Reshaping an antibody against a methyltransferase DNA-binding domain

The target is a methylated-DNA-[protein]-cysteine S-methyltransferase DNA binding domain-containing protein from Actinomycetes. The site is made of helices and neighbouring loops, mixing charged side chains with hydrophobic patches. The binder is an antibody Fv. All structures and outcomes here are predicted by computer, and none has been checked by experiment.

Target sequence: MDEELHEMIREVVRSIPRGRVATYGDVADLSRAPSPRLVGHVLNQDGHDLPWHRVLRANGTCAPHIADTQHQLLREEGVAVADGKIDLRTYRWEDAVTEKAEEPPGLW

Starting antibody: VH: EVQLVQSGAEVKKPGASVKVSCKASGYTFTRLIIHWVRQAPGQGLEWIGGILPRNDYTFYRRKFQGRVTMTADTSTSTVYMELSSLRSEDTAVYYCARGSYDDYSLDYWGQGTLVTVSS VL: DVQVTQSPSSLSASVGDRVTITCRSSESIFDPFLGNLLSWYLHKPGKAPQLLIYEASTRASGVPDRFSGSGSGTDFTLTISSLQPEDFATYYCQQTLYDPLTFGQGTKVEIK

Folding the sequences together gives this model.
Amino acid sequence: MDEELHEMIREVVRSIPRGRVATYGDVADLSRAPSPRLVGHVLNQDGHDLPWHRVLRANGTCAPHIADTQHQLLREEGVAVADGKIDLRTYRWEDAVTEKAEEPPGLW
Amino acid sequence: EVQLVQSGAEVKKPGASVKVSCKASGYTFTRLIIHWVRQAPGQGLEWIGGILPRNDYTFYRRKFQGRVTMTADTSTSTVYMELSSLRSEDTAVYYCARGSYDDYSLDYWGQGTLVTVSS
Amino acid sequence: DVQVTQSPSSLSASVGDRVTITCRSSESIFDPFLGNLLSWYLHKPGKAPQLLIYEASTRASGVPDRFSGSGSGTDFTLTISSLQPEDFATYYCQQTLYDPLTFGQGTKVEIK
């Protein structure tokens, strides 16, 4: 179970296209993880070979600790970063767009 | 308006079970974990566990493992917590609370359900 | 399990006082992707707890700016810059990075 969920999370992140982004919540929903917290754990422990820079907080921001690196990698892919934010309406991965996009913004 | 409305107070004898309900409204019920937290008289808050209604994923604090069962009914947007083999130390106010999407902070709480276990 | 310990267990204060409550976890609750997953709650008798601060320092919606949180890793602080009559309550911290989620034992703030 945990290994299958772990690999499902990794596969969802790997599938985010270059130049597109998803939130931690989007990854959790697509992988059927119980929360974005588990997505963060997987990326921290086993995300080195994944496009982790394409995963954002729900408000379009990055965690402060990794933000400079994440912004640079996203800009290299043609994603505009303005005032520390990425416009999710413009760049959000189409497969991640669901009814949940109308819910209150998650915490990052 | 997000609301969590719990079932009424219960009085039980040692060895019995109790099932507390928590009806959610004002948000997409299936997306967020409902957590259960209790407070015994004169004590602090104690986390019991949680359930994600979308897929019935549950996780319980070890001390309750084997005595607690959480279920969700998506047709009524209601979560249930059942605690079995009750002891007097299970006397407490039981709260359901909605976990925030990203970090499990408990942003909306039910009104609480007093469960009294006495002979 | 990650233990979180609050200090003090209780305090007496007057309206207008600056109040500081600390929360210390037995191990770091910082994650580079998720941040410092520590929350603060206010709890009054007869009412449900109310979220004040999440991710160590972010105020929940509708919470007055006299409440602030700070800290990282293992040491965290809730500060009430100017205590108001409605702030007399018991305050709890909670770590949410690791299972089981754990609360501090509570800090009761009483009117002097």

Antibody residues are marked HC (heavy chain) or LC (light chain), and unmarked residues belong to the target. Numbering is sequential along each chain. Each mutant is built on and compared with the incumbent, the best design so far.

1. Problem: What happens with LC Phe33Trp and LC Leu37Val, both in CDR-L1? Solution: Predicted binding is reduced. In the incumbent, LC Phe33 nestles among Tyr24, Leu43, Asn44, Trp52 and Ile66, while LC Leu37 rests against Arg37. The mutant cannot be placed reliably on the target, so its contacts are unknown. Tryptophan may be too bulky for that largely hydrophobic patch, or valine too short to reach Arg37.

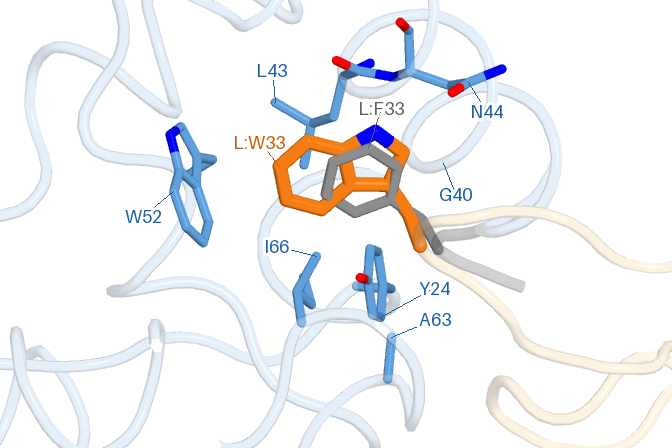
LC Phe33Trp, with the old side chain gray, the new one orange, and target residues including Tyr24, Leu43 and Trp52 blue. In every panel, a dashed line is a polar contact in that particular model; the text goes by what most predictions agree on, which may be fewer bonds.

2. Problem: How does HC Arg54Leu in CDR-H2 fare alongside HC Tyr101Leu in CDR-H3? Solution: The mutant comes out behind in the prediction. HC Arg54 normally forms a salt bridge with Asp29 and a hydrogen bond to the Ala33 backbone. HC Tyr101 lies against Gly25 and Pro36 and hydrogen-bonds to Asp29 and the Gly25 backbone. No trustworthy arrangement emerges for the mutant, but leucine side chains cannot supply those polar links, which may explain the loss.

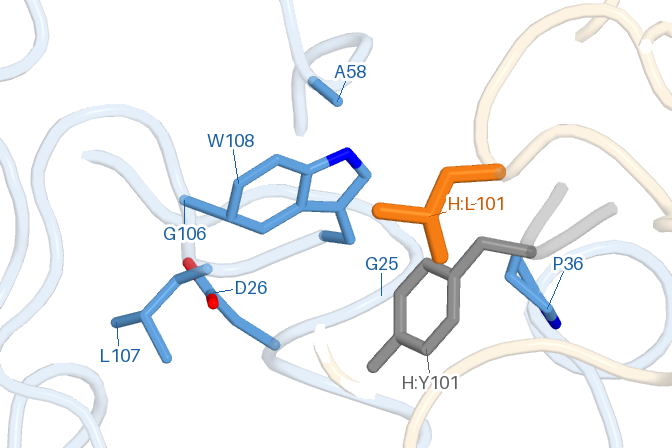
HC Tyr101Leu near the target's Gly25, Pro36, Leu107 and Trp108.

3. Problem: What follows from HC Tyr27Phe in CDR-H1 with HC Asp102Glu in CDR-H3? Solution: Predicted binding is essentially unchanged, and the starting design stays. Neither ring at HC 27 holds a steady contact. HC Asp102 touches Leu107 and Trp108 and hydrogen-bonds to their backbones, whereas the longer glutamate meets Arg57 and bonds to the Ala58 backbone. One set of contacts seems to substitute for the other.

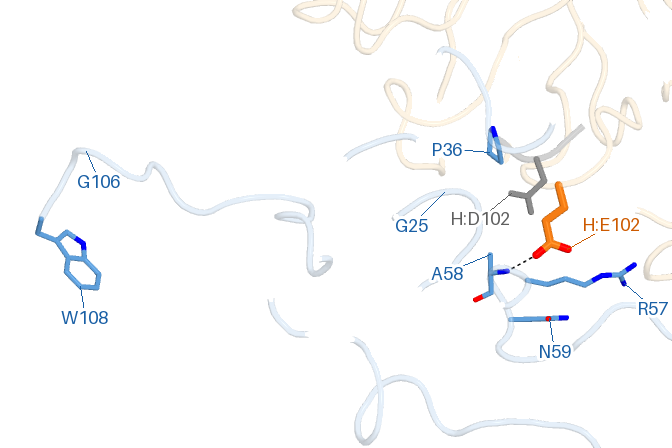
HC Asp102Glu with the target's Arg57, Ala58 and Trp108.

4. Problem: What does HC Asn55Phe do in CDR-H2? Solution: Predicted affinity increases greatly, and this mutant becomes the incumbent. The asparagine only grazes Arg32, but the phenylalanine lies against both Asp29 and Arg32. Even charged residues have carbon stretches that a broad ring can cover, which probably contributes to the gain. The antibody also shifts on the target: HC Ile33 reaches Ser35 and HC Tyr57 hydrogen-bonds to the Arg32 backbone, while bonds to the Ala33 and Leu107 backbones are lost.

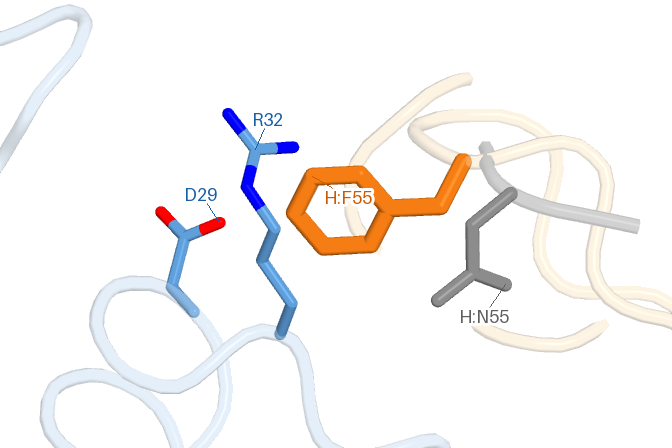
HC Asn55Phe beside the target's Asp29 and Arg32.

5. Problem: What is the effect of HC Arg54Lys, next door in CDR-H2? Solution: The mutant comes out about level in the prediction and is not kept. Lysine, like arginine, rests on Asp29 and forms a salt bridge with it, suggesting that either long, positive side chain serves here.

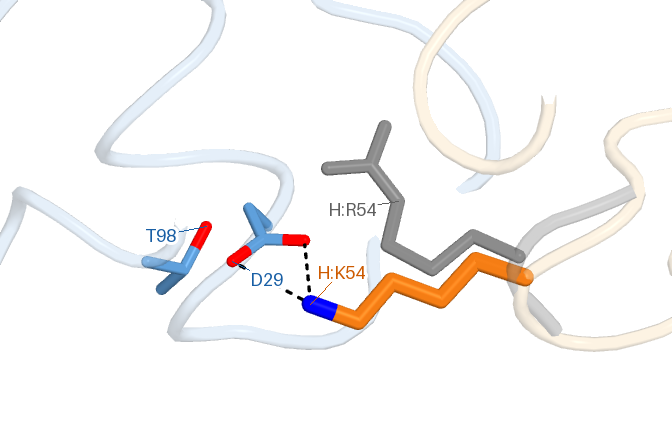
HC Arg54Lys with the target's Asp29 and Thr98.

6. Problem: How does the design respond to HC Leu32Phe in CDR-H1? Solution: It is expected to be a far weaker binder. Neither side chain has a lasting contact with the target, and HC Tyr101 actually gains contacts with Gly25 and Asp26. The contacts do not explain the result, though the larger ring might disturb the antibody's own loops.

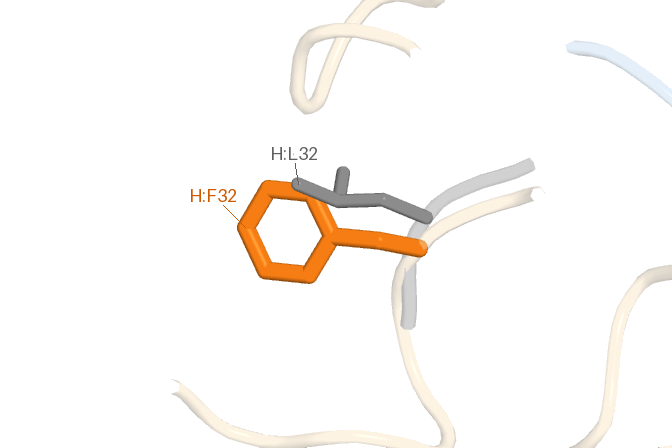
HC Leu32Phe, with no target residue near enough to draw.

7. Problem: What comes of LC Phe33Arg in CDR-L1 plus LC Tyr98Trp in CDR-L3? Solution: Predicted affinity decreases sharply. The arginine touches Tyr24, Leu43 and Trp52, but gives up the phenylalanine's contacts with Asn44 and Ile66 and its backbone hydrogen bond to Tyr24. LC Trp98 only brushes His41, where the tyrosine sits against it. A charge in a hydrophobic patch is plausibly costly, although either swap could be responsible.

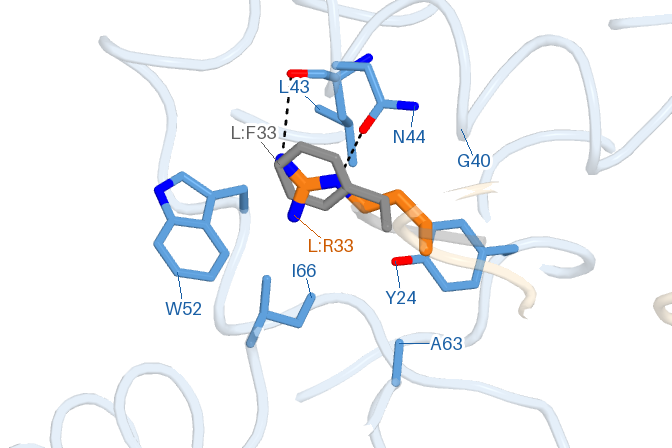
LC Phe33Arg among the target's Tyr24, Leu43, Asn44, Trp52 and Ile66.

8. Problem: Where does HC Asp103Tyr in CDR-H3 leave the design? Solution: It underperforms in silico. In the incumbent, HC Asp103 hydrogen-bonds to Ser35, touches Pro36, and holds Arg37 through a salt bridge and a bond from its own backbone. Tyrosine trades all of this for contact with Arg57. A small acid appears better suited to the spot beside Arg37, and new contacts made by HC Tyr101 do not make up the difference.

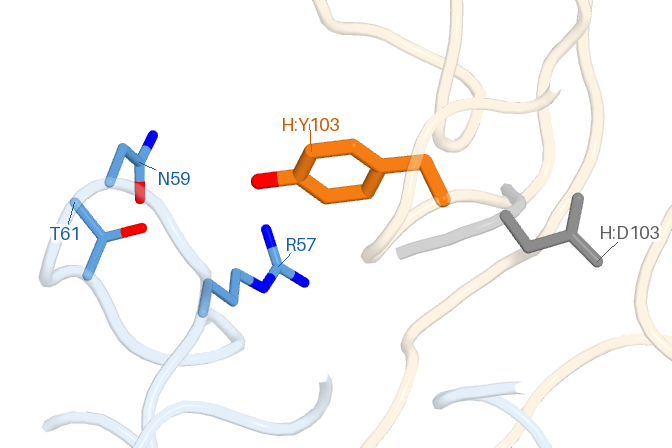
HC Asp103Tyr near the target's Arg57, Asn59 and Thr61, with the old binder overlaid on the new pose.

9. Problem: What if HC Ile33Leu in CDR-H1 is paired with LC Leu34Phe in CDR-L1? Solution: The mutant comes out far behind in the prediction. HC Leu33 lacks the isoleucine's contact with Ser35. LC Phe34 keeps Tyr24 and Arg37 but exchanges Gly40 for Pro36. The antibody moves, and HC Asp103 parts from Ser35 and Pro36. Both swaps preserve hydrophobic character, so shape probably matters at one or both positions.

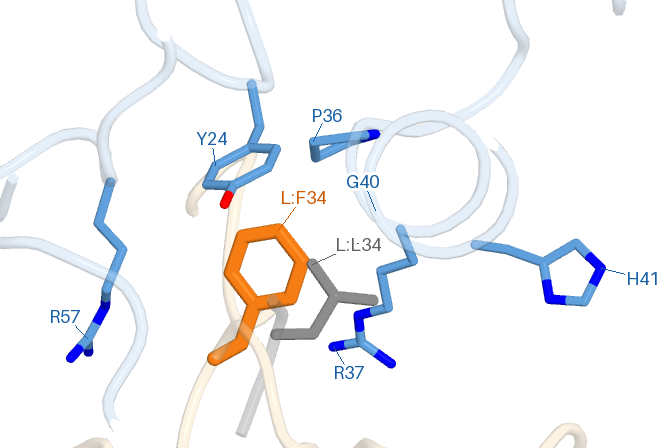
LC Leu34Phe with the target's Tyr24, Pro36, Arg37 and Gly40.

10. Problem: How do HC Asp103Met in CDR-H3 and LC Pro32Ser in CDR-L1 perform together? Solution: Predicted binding is greatly reduced. Methionine finds no stable contact to replace the aspartate's network around Arg37. Serine hydrogen-bonds to Asn44 where proline rests against it, but LC Asp31 loses its own bond to Asn44. Removing the acid likely hurts, as in mutant 8, and removing the rigid proline may also loosen CDR-L1.

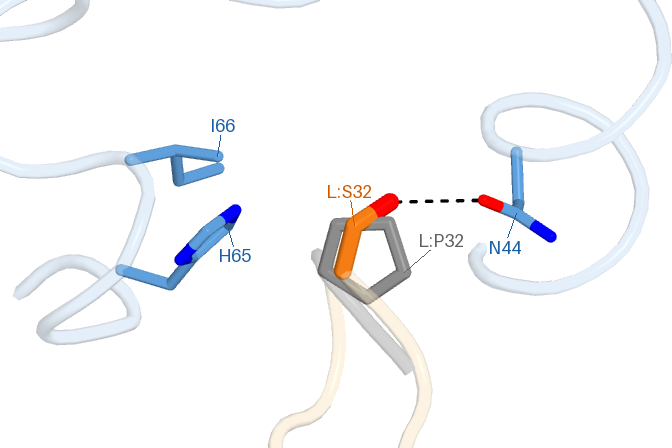
LC Pro32Ser near the target's Asn44, His65 and Ile66.

11. Problem: What does LC Phe30Leu do in CDR-L1? Solution: The mutant is expected to be a much weaker binder. Phenylalanine lies against His65, which leucine scarcely reaches. Contacts between LC Asp31 and Asn44 and between HC Asp102 and Arg57 are also lost. A flat aromatic face seems to suit the histidine better than a smaller, branched side chain.

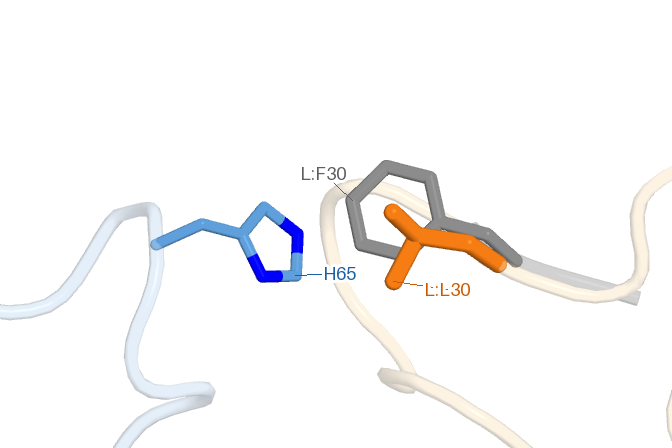
LC Phe30Leu beside the target's His65.

12. Problem: What results from LC Leu97Glu in CDR-L3? Solution: Predicted affinity decreases steeply. Leucine covers His41 and bonds to it through its own backbone. Glutamate hydrogen-bonds to His41 and, through its backbone, to Arg37, but the nonpolar contact is gone, as is the bond from HC Asp103 to Ser35. The new bonds may not repay the cost of stripping water from a charged group.

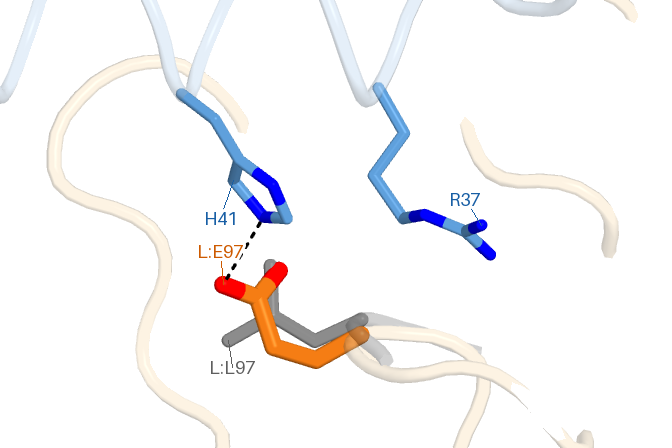
LC Leu97Glu with the target's Arg37 and His41.

13. Problem: What happens with HC Asp56Gly in CDR-H2 and LC Asp31Asn in CDR-L1? Solution: Predicted binding is improved, and both swaps join HC Phe55 in the new incumbent. LC Asn31 stays against Asn44 but moves its hydrogen bond from there to the Gly40 backbone. Unlike aspartate, its side chain can donate to a backbone carbonyl. HC 56 has no regular target contact before or after, though glycine could alter the loop, and neighbouring HC Tyr57 now rests on Arg32 instead of bonding to it. The credit cannot be divided between the swaps.

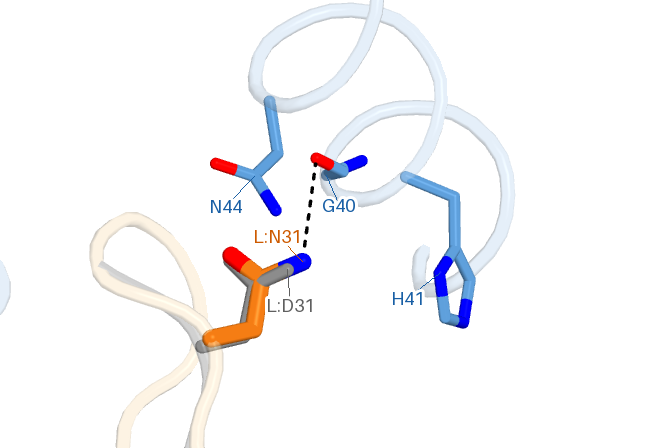
LC Asp31Asn near the target's Gly40, His41 and Asn44.

14. Problem: How does HC Leu52Ser in CDR-H2 fare with LC Tyr98Ser in CDR-L3? Solution: Predicted binding is about the same, so the incumbent stays. HC Ser52 only skims Pro34, which the leucine lies against, and LC Ser98 gives up His41 for a faint touch on Arg37. HC Asp103 loses hydrogen bonds to Ser35 and Arg37. New bonds from HC Tyr57 to Arg32 and from LC Leu97 to Arg37 may compensate.

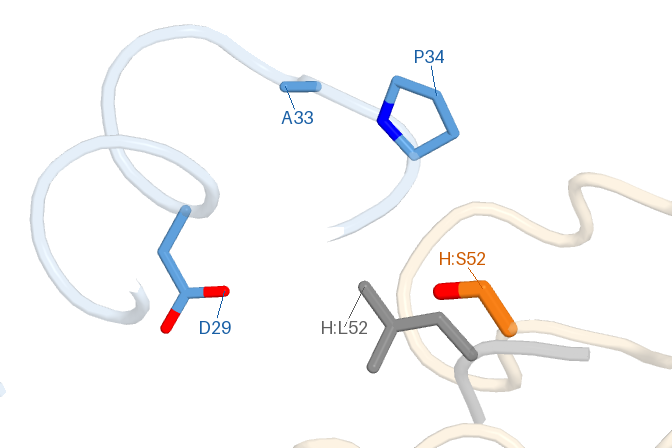
HC Leu52Ser with the target's Asp29, Ala33 and Pro34.

15. Problem: What is the effect of HC Tyr104Ser in CDR-H3 with LC Pro32Thr in CDR-L1? Solution: The mutant underperforms heavily in silico. HC Tyr104 makes only glancing contact with Arg57, while serine hydrogen-bonds to Arg37. Threonine bonds to Asn44 but loses the proline's fit against Asn44 and His65. Elsewhere, HC Arg31 loses a salt bridge with Asp26, and HC Phe55 leaves Asp29. Together with mutant 10, this suggests that the proline matters, although neither mutant isolates it.

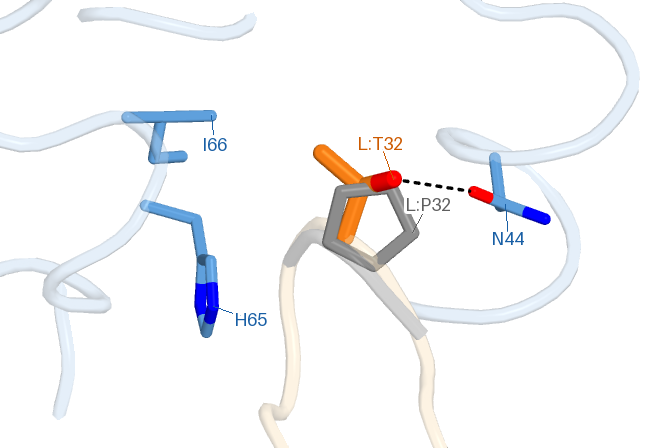
LC Pro32Thr beside the target's Asn44, His65 and Ile66.

16. Problem: What follows from HC Phe59Lys in CDR-H2 plus HC Tyr104Arg in CDR-H3? Solution: The mutant comes out far behind in the prediction. Lysine loses the phenylalanine's contact with Pro34. In place of the tyrosine's light touch on Arg57, arginine presses against Arg37, bringing positive charges together, and the antibody shifts. Repulsion, lost hydrophobic contact or both may account for the drop.

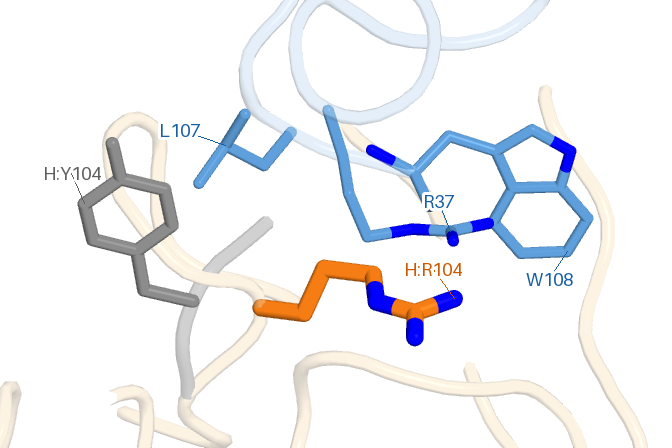
HC Tyr104Arg near the target's Arg37, Leu107 and Trp108, with the old binder overlaid on the new pose.

The best design overall is mutant 13, which carries HC Asn55Phe, HC Asp56Gly and LC Asp31Asn. It is expected to be a far stronger binder than the starting antibody, and its interface is modelled with confidence.

Final antibody: VH: EVQLVQSGAEVKKPGASVKVSCKASGYTFTRLIIHWVRQAPGQGLEWIGGILPRFGYTFYRRKFQGRVTMTADTSTSTVYMELSSLRSEDTAVYYCARGSYDDYSLDYWGQGTLVTVSS VL: DVQVTQSPSSLSASVGDRVTITCRSSESIFNPFLGNLLSWYLHKPGKAPQLLIYEASTRASGVPDRFSGSGSGTDFTLTISSLQPEDFATYYCQQTLYDPLTFGQGTKVEIK

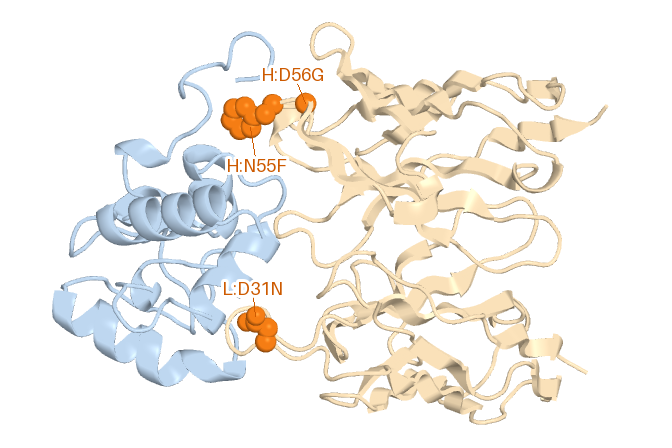
The whole final complex, with the target pale blue, the antibody pale orange, and side chains that differ from the start as orange spheres.

What does this target want from a binder? On the heavy chain, the predictions favor phenylalanine at HC 55 against Asp29 and Arg32, the clearest gain from a single swap. They also favor aspartate at HC 103, which joins LC Asp99 in pairing with Arg37. On the light chain, they favor an aromatic ring at LC 30 for His65 and leucine at LC 97 for His41.

Paired swaps give less certain support to phenylalanine at LC 33 in the patch around Leu43 and Trp52, proline at LC 32, phenylalanine at HC 59 over Pro34, and asparagine at LC 31 together with glycine at HC 56. There is latitude for either arginine or lysine at HC 54, for either acid at HC 102, and for serines at HC 52 and LC 98 together.

The predictions argue against replacing hydrophobic contacts with charges, putting phenylalanine at HC 32 and, more tentatively, placing a positive charge beside Arg37. Across this site, they favor keeping close-fitting nonpolar contacts around His41 and His65 and acidic partners for Arg37.